# Nanobody substitutions at an interface with the esterase/lipase EXL1

The target is GDSL esterase/lipase EXL1 from the PACMAD clade, possibly a single domain of the protein.

Target sequence: MPPVGCVPSQRTLGGGLATRACEPKRNEVALLYNARAQELIAAFNNNNSDVLVVFLDIYSILDDLMERGEEYGFSETTRGCCGTGTIEVTGLCDSRFVSVCDDVSQHVFFDSYHPTERAYRIIVNDIFLNYGHVLFS

Starting nanobody, numbered sequentially along its chain: EVQLVESGGGLVQAGGSLRLSCAASGFTVSRYKMYWYRQAPGKQRVVVASIRNNGVTLQSNSVKGRFTISRDNAKNTVYLQMNSLKPEDTAVYYCARVNLRSVDIDIHWGQGTQVTVSS

Computed backbone of the complex, before any changes:
């Protein structure tokens, strides 16, 4: 589970329109979920030697994209490209009705919840580097 | 110029330990995702462990519980502590830096250090 308290819509609920601080309750739930999921996966793998389930640490890579966005070449990490970037979701993101930012590739998020294509590609590359030999060997 | 220089490889008996070092220059290790890879004879180069720029570590299942990646930011150096070594750990071990600014995978490799585990 990613750091869902840090997506732009949840930052609106947390720190608000100016400070953009993460919503801490959502992230606490995500961390608990991830800890429990890892325990269940370990137990399953121990009991089923012919199958390997792999836990993908999406939390860490997305957290890093947001915390150190400039190192990844992002200039906007807390607001989406669509509209205000604080509440909009994909179904409302039509250039006829809402503004879209000039350079989508400078944003981690396209709307208030979904990463941009560039952010998704970085996440997928990270997954390949960490887990590709296990998943596709 | 970016350089990665591995050291600490050698011959060790099964059950033994080694500590590999990767001295980095031309960049700051704490700002990048750093990896240890290995390549056994006749096989592909595969990931062993990684450390993210935020310090979170990962190790592959084949070395889990035996190998630990770490870094010393003051020395700009990444380490791989290898314990309970097995003959199947015999390989050339490479330090690698991943460029996180590119959407394409861009890896800088060190020269490699040989680790040989005898039975």
């Amino acid at each position: 589970m990613p750091p869902v308290g840090c997506v732009p819509s949840q930052r609106t609920l947390g720190g608000g329109l100016a400070t953009r601080a993460c919503e801490p309750k959502r992230n606490e739930v995500a961390l608990l979920y991830n800890a429990r999921a890892q325990e269940l996966i370990a137990a399953f793998n121990n009991n089923n030697s012919d199958v390997l389930v792999v836990f993908l640490d999406i939390y860490s890579i997305l957290d890093d994209l947001m915390e150190r966005g400039e190192e990844y070449g992002f200039s906007e990490t807390t607001r989406g490209c669509c509209g205000t970037g604080t509440i909009e979701v994909t179904g409302l993101c039509d250039s006829r009705f809402v503004s879209v930012c000039d350079d989508v590739s400078q944003h981690v998020f396209f709307d208030s919840y979904h990463p941009t294509e560039r952010a998704y590609r970085i996440i997928v590359n990270d997954i390949f580097l960490n887990y590709g030999h296990v998943l596709f060997s | 110029e970016v350089q990665l220089v591995e050291s600490g490889g050698g011959l060790v008996q099964a059950g033994g330990s080694l500590r590999l070092s990767c001295a980095a220059s031309g960049f700051t290790v704490s700002r990048y995702k750093m990896y240890w890879y290995r390549q056994a004879p006749g096989k592909q180069r595969v990931v062993v462990a990684s450390i993210r720029n935020n310090g979170v570590t990962l190790q592959s299942n084949s070395v889990k519980g035996r190998f630990t990646i770490s870094r010393d930011n003051a020395k700009n150096t990444v380490y791989l502590q290898m314990n309970s070594l097995k003959p199947e750990d015999t390989a050339v071990y490479y330090c690698a830096r991943v460029n996180l600014r590119s959407v394409d995978i861009d890896i800088h490799w060190g020269q490699g250090t040989q680790v040989t585990v005898s039975s």

All structures and binding effects described here are computed predictions, not experimental measurements.

Round 1. The substitution V103→D replaces a valine in the binder's CDR3 that rests against target R121 and forms a backbone hydrogen bond with target N125. Of the two, the starting design and the variant, neither is predicted to be the better binder. The aspartate finds no lasting partner, while other contacts shift: binder K33, for example, gains a salt bridge to target D64 and loses its hydrogen bond to target N130. Gains and losses may roughly cancel. The starting design remains the current lead.

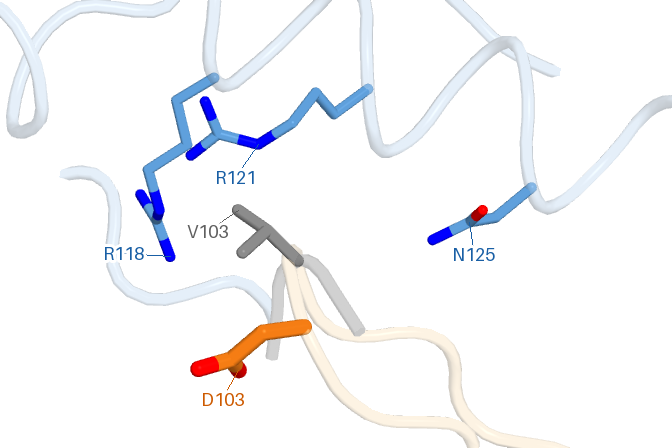
V103→D is shown with the old side chain in gray, the new one in orange, and target R118, R121 and N125 in blue. Here and below, any dashes link polar atoms that lie close in one sampled model; the text counts only contacts that most of the models share.

Round 2. S30→D in CDR1 is paired with L58→F in CDR2. The serine's backbone hydrogen-bonds to target R68, and the leucine only grazes target N130 and Y131. Against the current lead, the pair is predicted to win on binding. D30 keeps the backbone bond, while F58 settles against both of the leucine's neighbors. The larger ring plausibly fills space that leucine leaves open, although this round cannot separate the two effects. Both substitutions are carried forward.

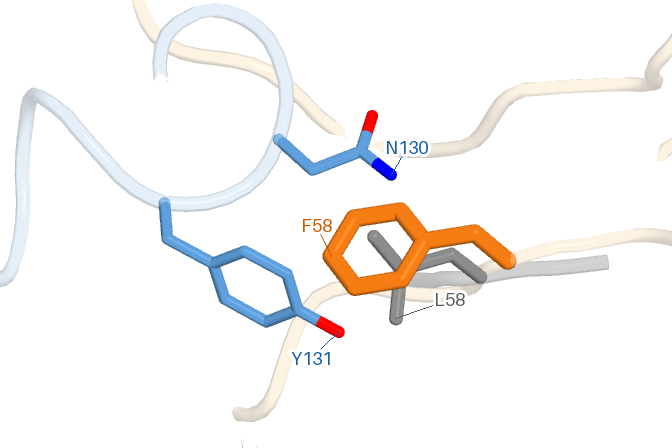
L58→F is shown beside target N130 and Y131.

Round 3. D30→E, R52→G, L100→F and I105→T together alter all three binding loops. Binder D30 bonds through its backbone to target R68, and binder R52 lies against target I61 and D64 while forming a salt bridge with D126. In CDR3, L100 meets target Y72, and I105 meets target N125, F128 and L129. On this prediction, the set would make binding much weaker. The variant cannot be placed reliably on the target. Loss of the arginine's salt bridge is one possible cause among several, and the current lead is kept.

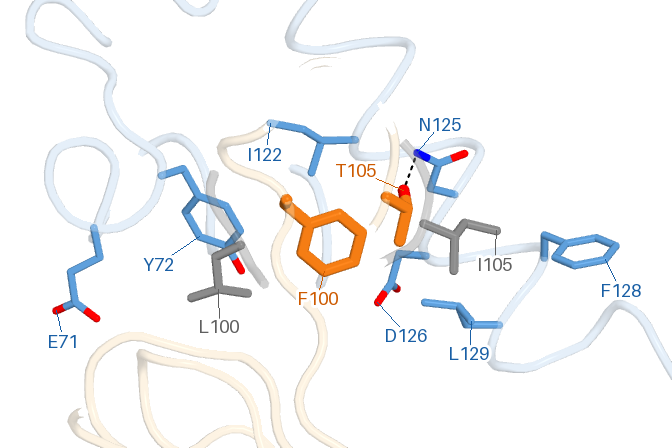
L100→F and I105→T are shown with target residues including Y72, N125, F128 and L129.

Round 4. N53→D puts a charge on a CDR2 residue that leans on target R68, bonds to it through the backbone, and hydrogen-bonds to target E71 and Y72. Were the binder to take on this substitution, the expected result would be a loss of binding. D53 gains a salt bridge to target R68 but sits close to target D64 and E71, and the bonds to E71 and Y72 disappear. Repulsion and lost hydrogen bonds probably outweigh the new ion pair, so the current lead retains asparagine.

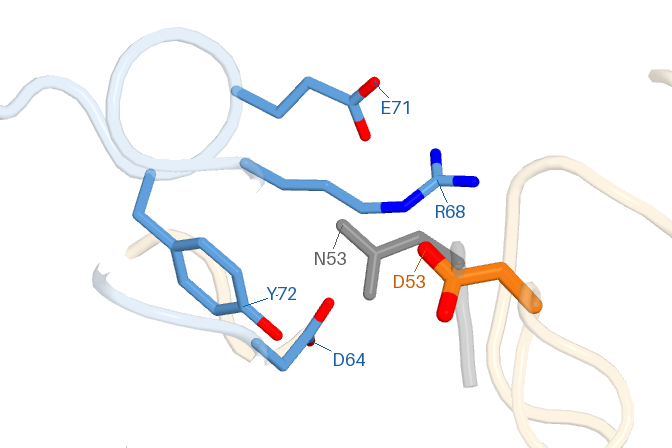
N53→D is shown among target D64, R68, E71 and Y72.

Round 5. R52→N shortens and neutralizes the CDR2 arginine that lies along target I61 and D64 and pairs with target D126. Of the current lead and this variant, the better predicted binder is the lead, by a wide margin. The asparagine retains only a faint contact with target D64. It appears to lack both the reach and the charge needed to span these target helices, and it is not adopted.

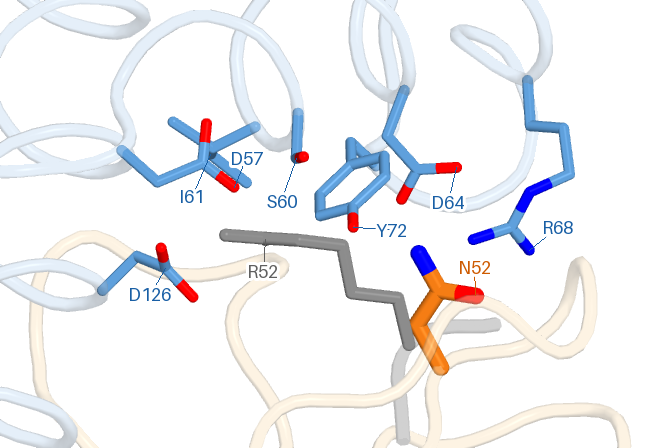
R52→N is shown with target residues including I61, D64 and D126.

Round 6. Y35→W accompanies R52→S. The CDR1 tyrosine touches target L129 and N130 and hydrogen-bonds to the latter, while the arginine spans target I61, D64 and D126. Against the current lead, the pair likely loses heavily on predicted binding. No dependable bound structure emerges. Serine cannot supply the salt bridge, and tryptophan may fit poorly, but their shares in the loss are unresolved. Neither is kept.

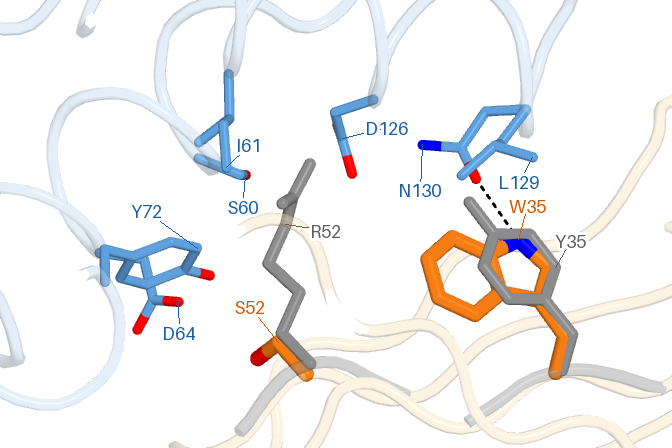
Y35→W and R52→S are shown with target residues including I61, D126, L129 and N130.

Round 7. V98→M lengthens a CDR3 side chain that sits against target L129. On this prediction, the substitution would make binding weaker. Methionine still touches that leucine; elsewhere, binder L100 gains contact with target E71, and binder Y35 loses its hydrogen bond to target N130. These shifts do not clearly explain the result, though a compact, branched side chain may fit better than a long, flexible one. Valine stays.

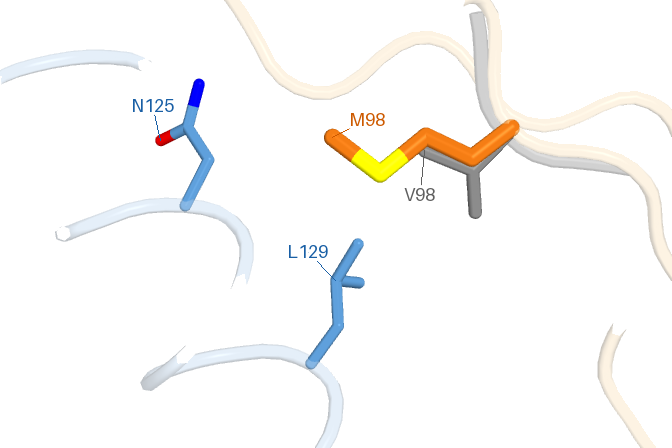
V98→M is shown next to target N125 and L129.

Round 8. S50→D changes a small CDR2 residue that only brushes target N130. Were the binder to take it on, the modelled result would be a large loss of binding. The variant's position on the target is too uncertain to reveal a cause. One possibility is that a carboxylate is costly to bury here, since even a lightly contacting residue can occupy a confined space. The current lead is unchanged.

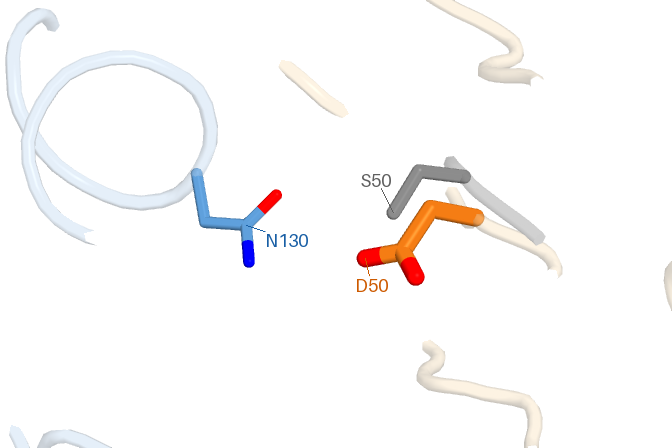
S50→D is shown beside target N130.

Round 9. F58→N removes the CDR2 ring that lies against target N130 and Y131. Between the current lead and the variant, the lead is computed to bind better. N58 leaves both partners and makes only a glancing contact with target D57. This single substitution supports the inference that the ring's broad surface is useful here, and phenylalanine is retained.

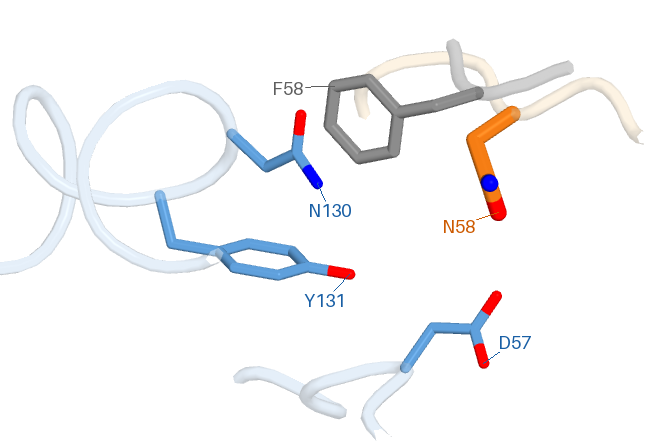
F58→N is shown with target D57, N130 and Y131.

Round 10. R101→H replaces a CDR3 arginine that rests on target Y72, hydrogen-bonds to the backbone of target E70, and bonds through its own backbone to target R118. Against the current lead, the substitution likely ties on predicted binding. Histidine contacts target E71 and Y72 and bonds to the backbone of E71. Either side chain can apparently combine contact with the tyrosine and a bond to the nearby main chain. The lead keeps its arginine.

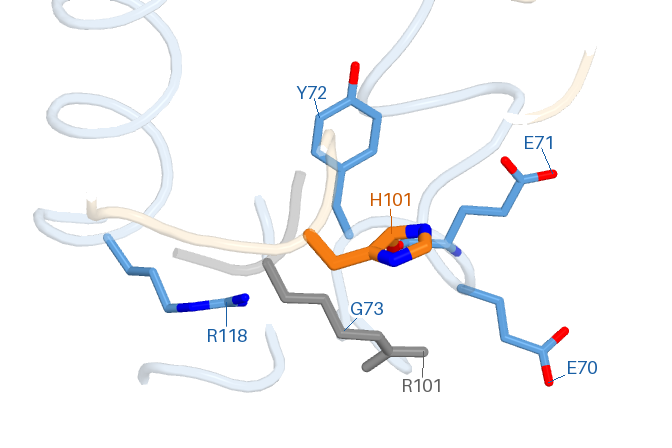
R101→H is shown with target E70, E71, Y72, G73 and R118.

Round 11. R52→S is now made alone, at the arginine that contacts target I61 and D64 and forms a salt bridge with target D126. On this prediction, binding would become far weaker. The complex has no trustworthy arrangement, presumably because a short, neutral serine cannot replace those interactions. The substitution is thus enough to produce a loss like that of round 6 without Y35→W, and it is discarded.

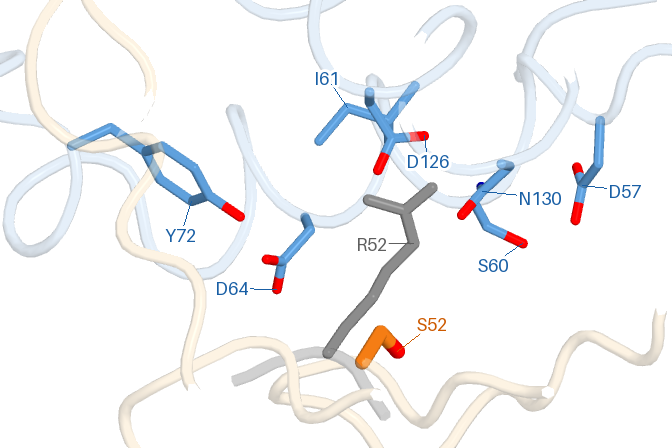
R52→S is shown with target residues including S60, I61, D64 and D126.

Round 12. D30→R, S50→T, R52→I and F58→T are combined. In the current lead, D30 has a backbone bond to target R68, S50 lightly touches target N130, R52 spans target I61, D64 and D126, and F58 covers target N130 and Y131. Were the binder to take on all four, a severe loss of binding would be expected. New contacts cannot be assigned with confidence. Losing the arginine and the phenylalanine could explain the result, which therefore says little about binder positions 30 and 50. The lead stands.

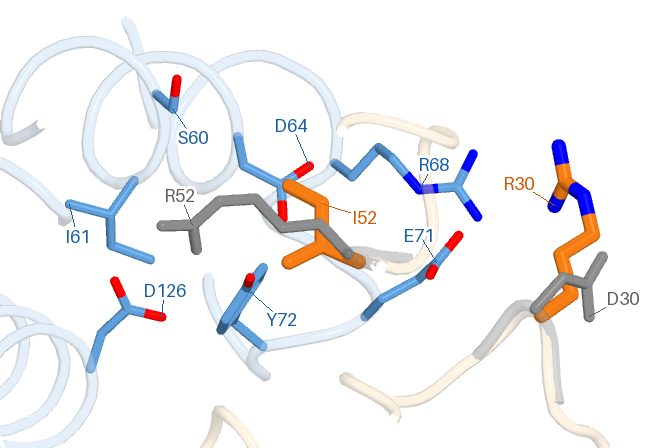
R52→I and D30→R are shown on the earlier design's pose, near target residues including I61, D64, R68 and D126.

Round 13. F58→M is joined by S102→R in CDR3. The phenylalanine lies against target N130 and Y131, whereas the serine just reaches target I122 and N125. Of the two designs, the current lead is predicted to be much the better binder. The variant has no well-defined binding geometry. Methionine may substitute poorly for a flat ring, or arginine may crowd a target helix that already carries the positive R118 and R121. Neither effect is isolated, and neither substitution is kept.

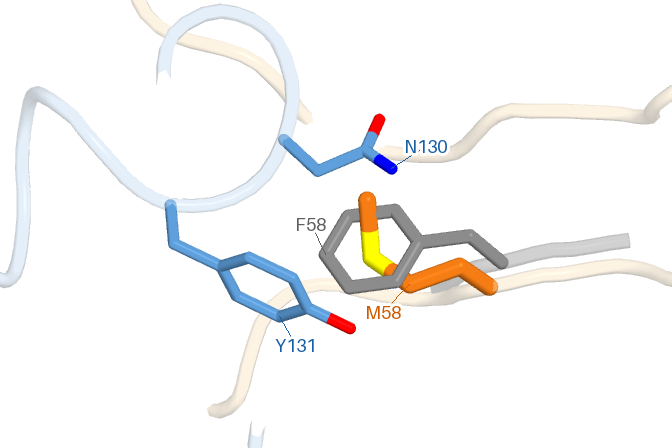
F58→M is shown beside target N130 and Y131.

Round 14. S50→R, R52→Y, F58→L and S102→D are made together. The serines have marginal contacts, S50 with target N130 and S102 with target I122 and N125. The arginine engages target I61, D64 and D126, and the phenylalanine target N130 and Y131. Against the current lead, the set is predicted to lose badly on binding. No reliable complex is available to interpret, but the outcome matches every other replacement of binder R52, suggesting that tyrosine's bulk does not make up for the missing charge. The set is dropped.

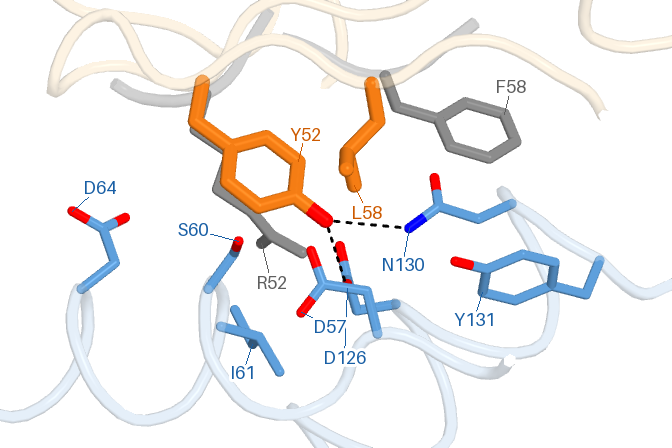
R52→Y and F58→L are shown with target residues including I61, D126, N130 and Y131.

Round 15. K33→D in CDR1 is paired with N53→R. The lysine forms a salt bridge with target D126 and a hydrogen bond with target N130, and the asparagine bonds to target R68, E71 and Y72. On this prediction, the pair would weaken binding greatly. R53 forms salt bridges with target D64 and E71, though it also approaches the positive target R68, and D33 now faces the like charge of target D126. Turning that attraction into repulsion is a likely cause, but R53 may contribute. The current lead remains.

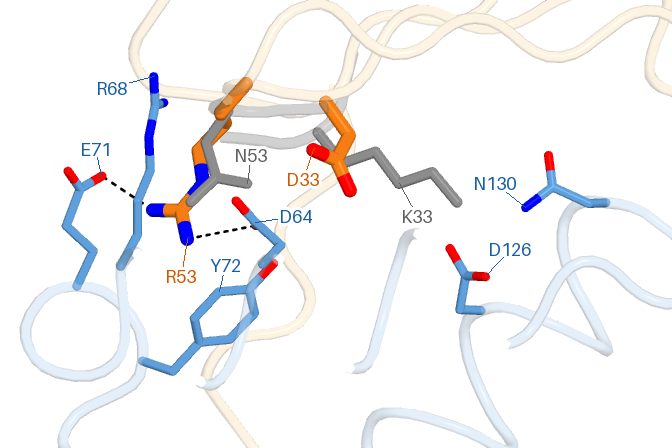
N53→R and K33→D are shown with target D64, R68, E71, Y72, D126 and N130.

Round 16. Y35→S, N53→L, N54→D and R101→F all replace hydrogen-bonding residues of the binder. Y35 contacts target L129 and N130; N53 contacts target R68, E71 and Y72; N54 contacts target D64 and R68; and R101 contacts target E70, Y72 and R118. Were the binder to take on the set, the computed result would be an improvement in binding. L53 and F101 both rest against target Y72, S35 has no stable partner, and D54 touches target D64 despite their like charges. Binder R52 gains hydrogen bonds to target S60, and binder K33 bonds to the backbone of target D126, while binder V103 loses its contacts. Nonpolar contact with the tyrosine and better seating of the basic residues may explain the gain, but no single substitution can be credited. The variant becomes the current lead.

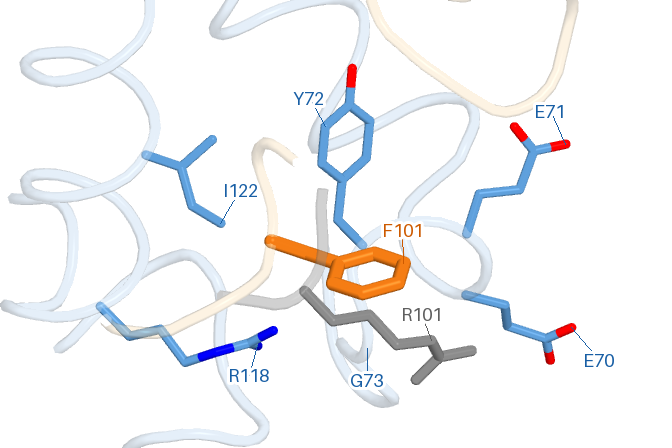
R101→F is shown with target residues including E70, E71, Y72 and R118.

Round 17. D54→E lengthens the acidic CDR2 residue that lies against target D64. Of the current lead and the variant, neither is predicted to bind better. Glutamate preserves both the contact and the proximity of like charges. Among other shifts, binder R52 exchanges its hydrogen bonds to target S60 for a salt bridge to target D64. The changes seem to balance, and aspartate is retained.

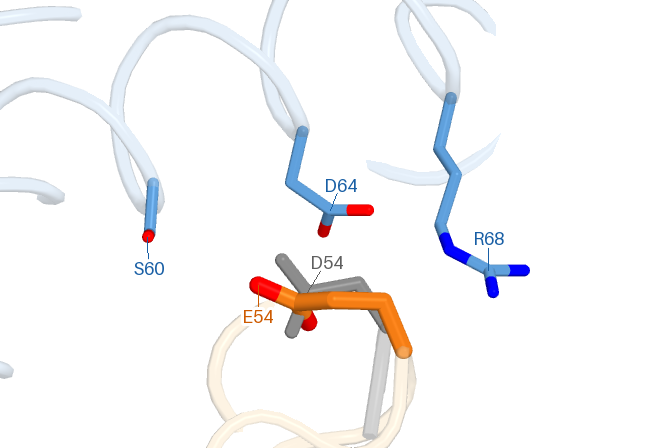
D54→E is shown near target S60, D64 and R68.

Round 18. F101→R restores arginine in CDR3, where the phenylalanine touches target E71 and Y72. Against the current lead, the substitution is expected to win on binding. R101 keeps contact with target Y72 and adds a hydrogen bond to the backbone of target E71. Binder V103 also meets target R118 and R121 and regains its backbone bond to target N125. Together with the histidine tie, this suggests that position 101 benefits from a hydrogen-bond donor, and that round 16 gains despite its phenylalanine. The arginine is carried forward.

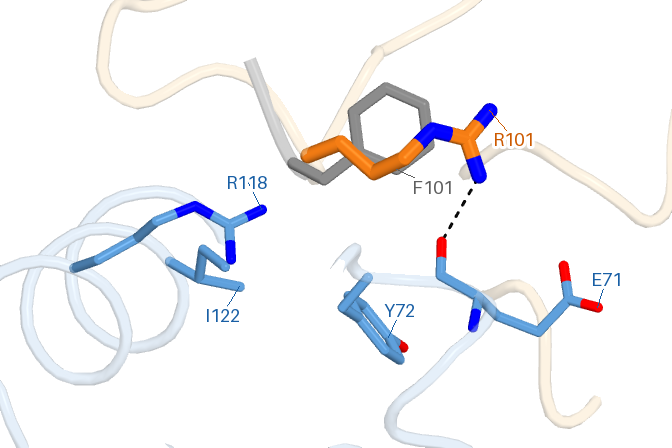
F101→R is shown with target E71, Y72, R118 and I122.

The best design overall carries S30→D, Y35→S, N53→L, N54→D and L58→F, and it is predicted to bind far better than the starting nanobody, with a confidently modelled interface.

Final sequence: EVQLVESGGGLVQAGGSLRLSCAASGFTVDRYKMSWYRQAPGKQRVVVASIRLDGVTFQSNSVKGRFTISRDNAKNTVYLQMNSLKPEDTAVYYCARVNLRSVDIDIHWGQGTQVTVSS

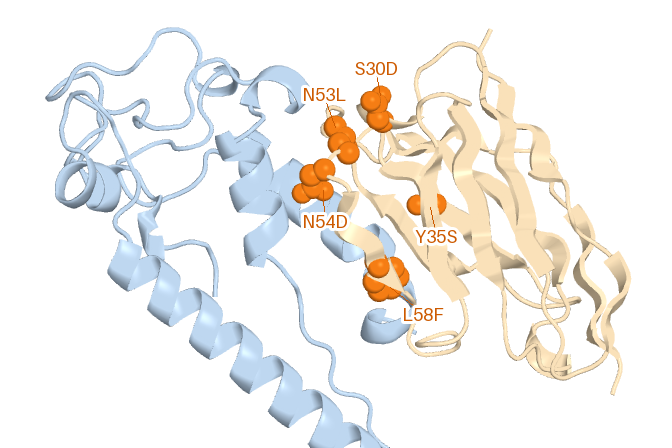
The whole final complex is shown with the target in pale blue, the binder in pale orange, and side chains that differ from the start as orange spheres.

The predictions favor a binder that presents positive charge to target D126. The clearest requirement is arginine at binder position 52, long enough also to lie along target S60 and I61. Binder K33 shares the same acidic partner, although its importance is inferred only from a paired substitution. An aromatic ring is favored at binder position 58, against target N130 and Y131, and a compact valine at position 98, which joins I105 on target L129.

Around target Y72, the favored arrangement has leucines at binder positions 53 and 100, neither tested in isolation, and a side chain at 101 that can both touch the ring and hydrogen-bond to the adjacent backbone. There is more latitude at binder position 103, which tolerates aspartate in the starting design, and at 54, where either acid serves. The predictions argue against replacing binder R52, placing aspartate at 50, 53 or probably 33, lengthening V98 to methionine, or exchanging F58 for a small polar residue.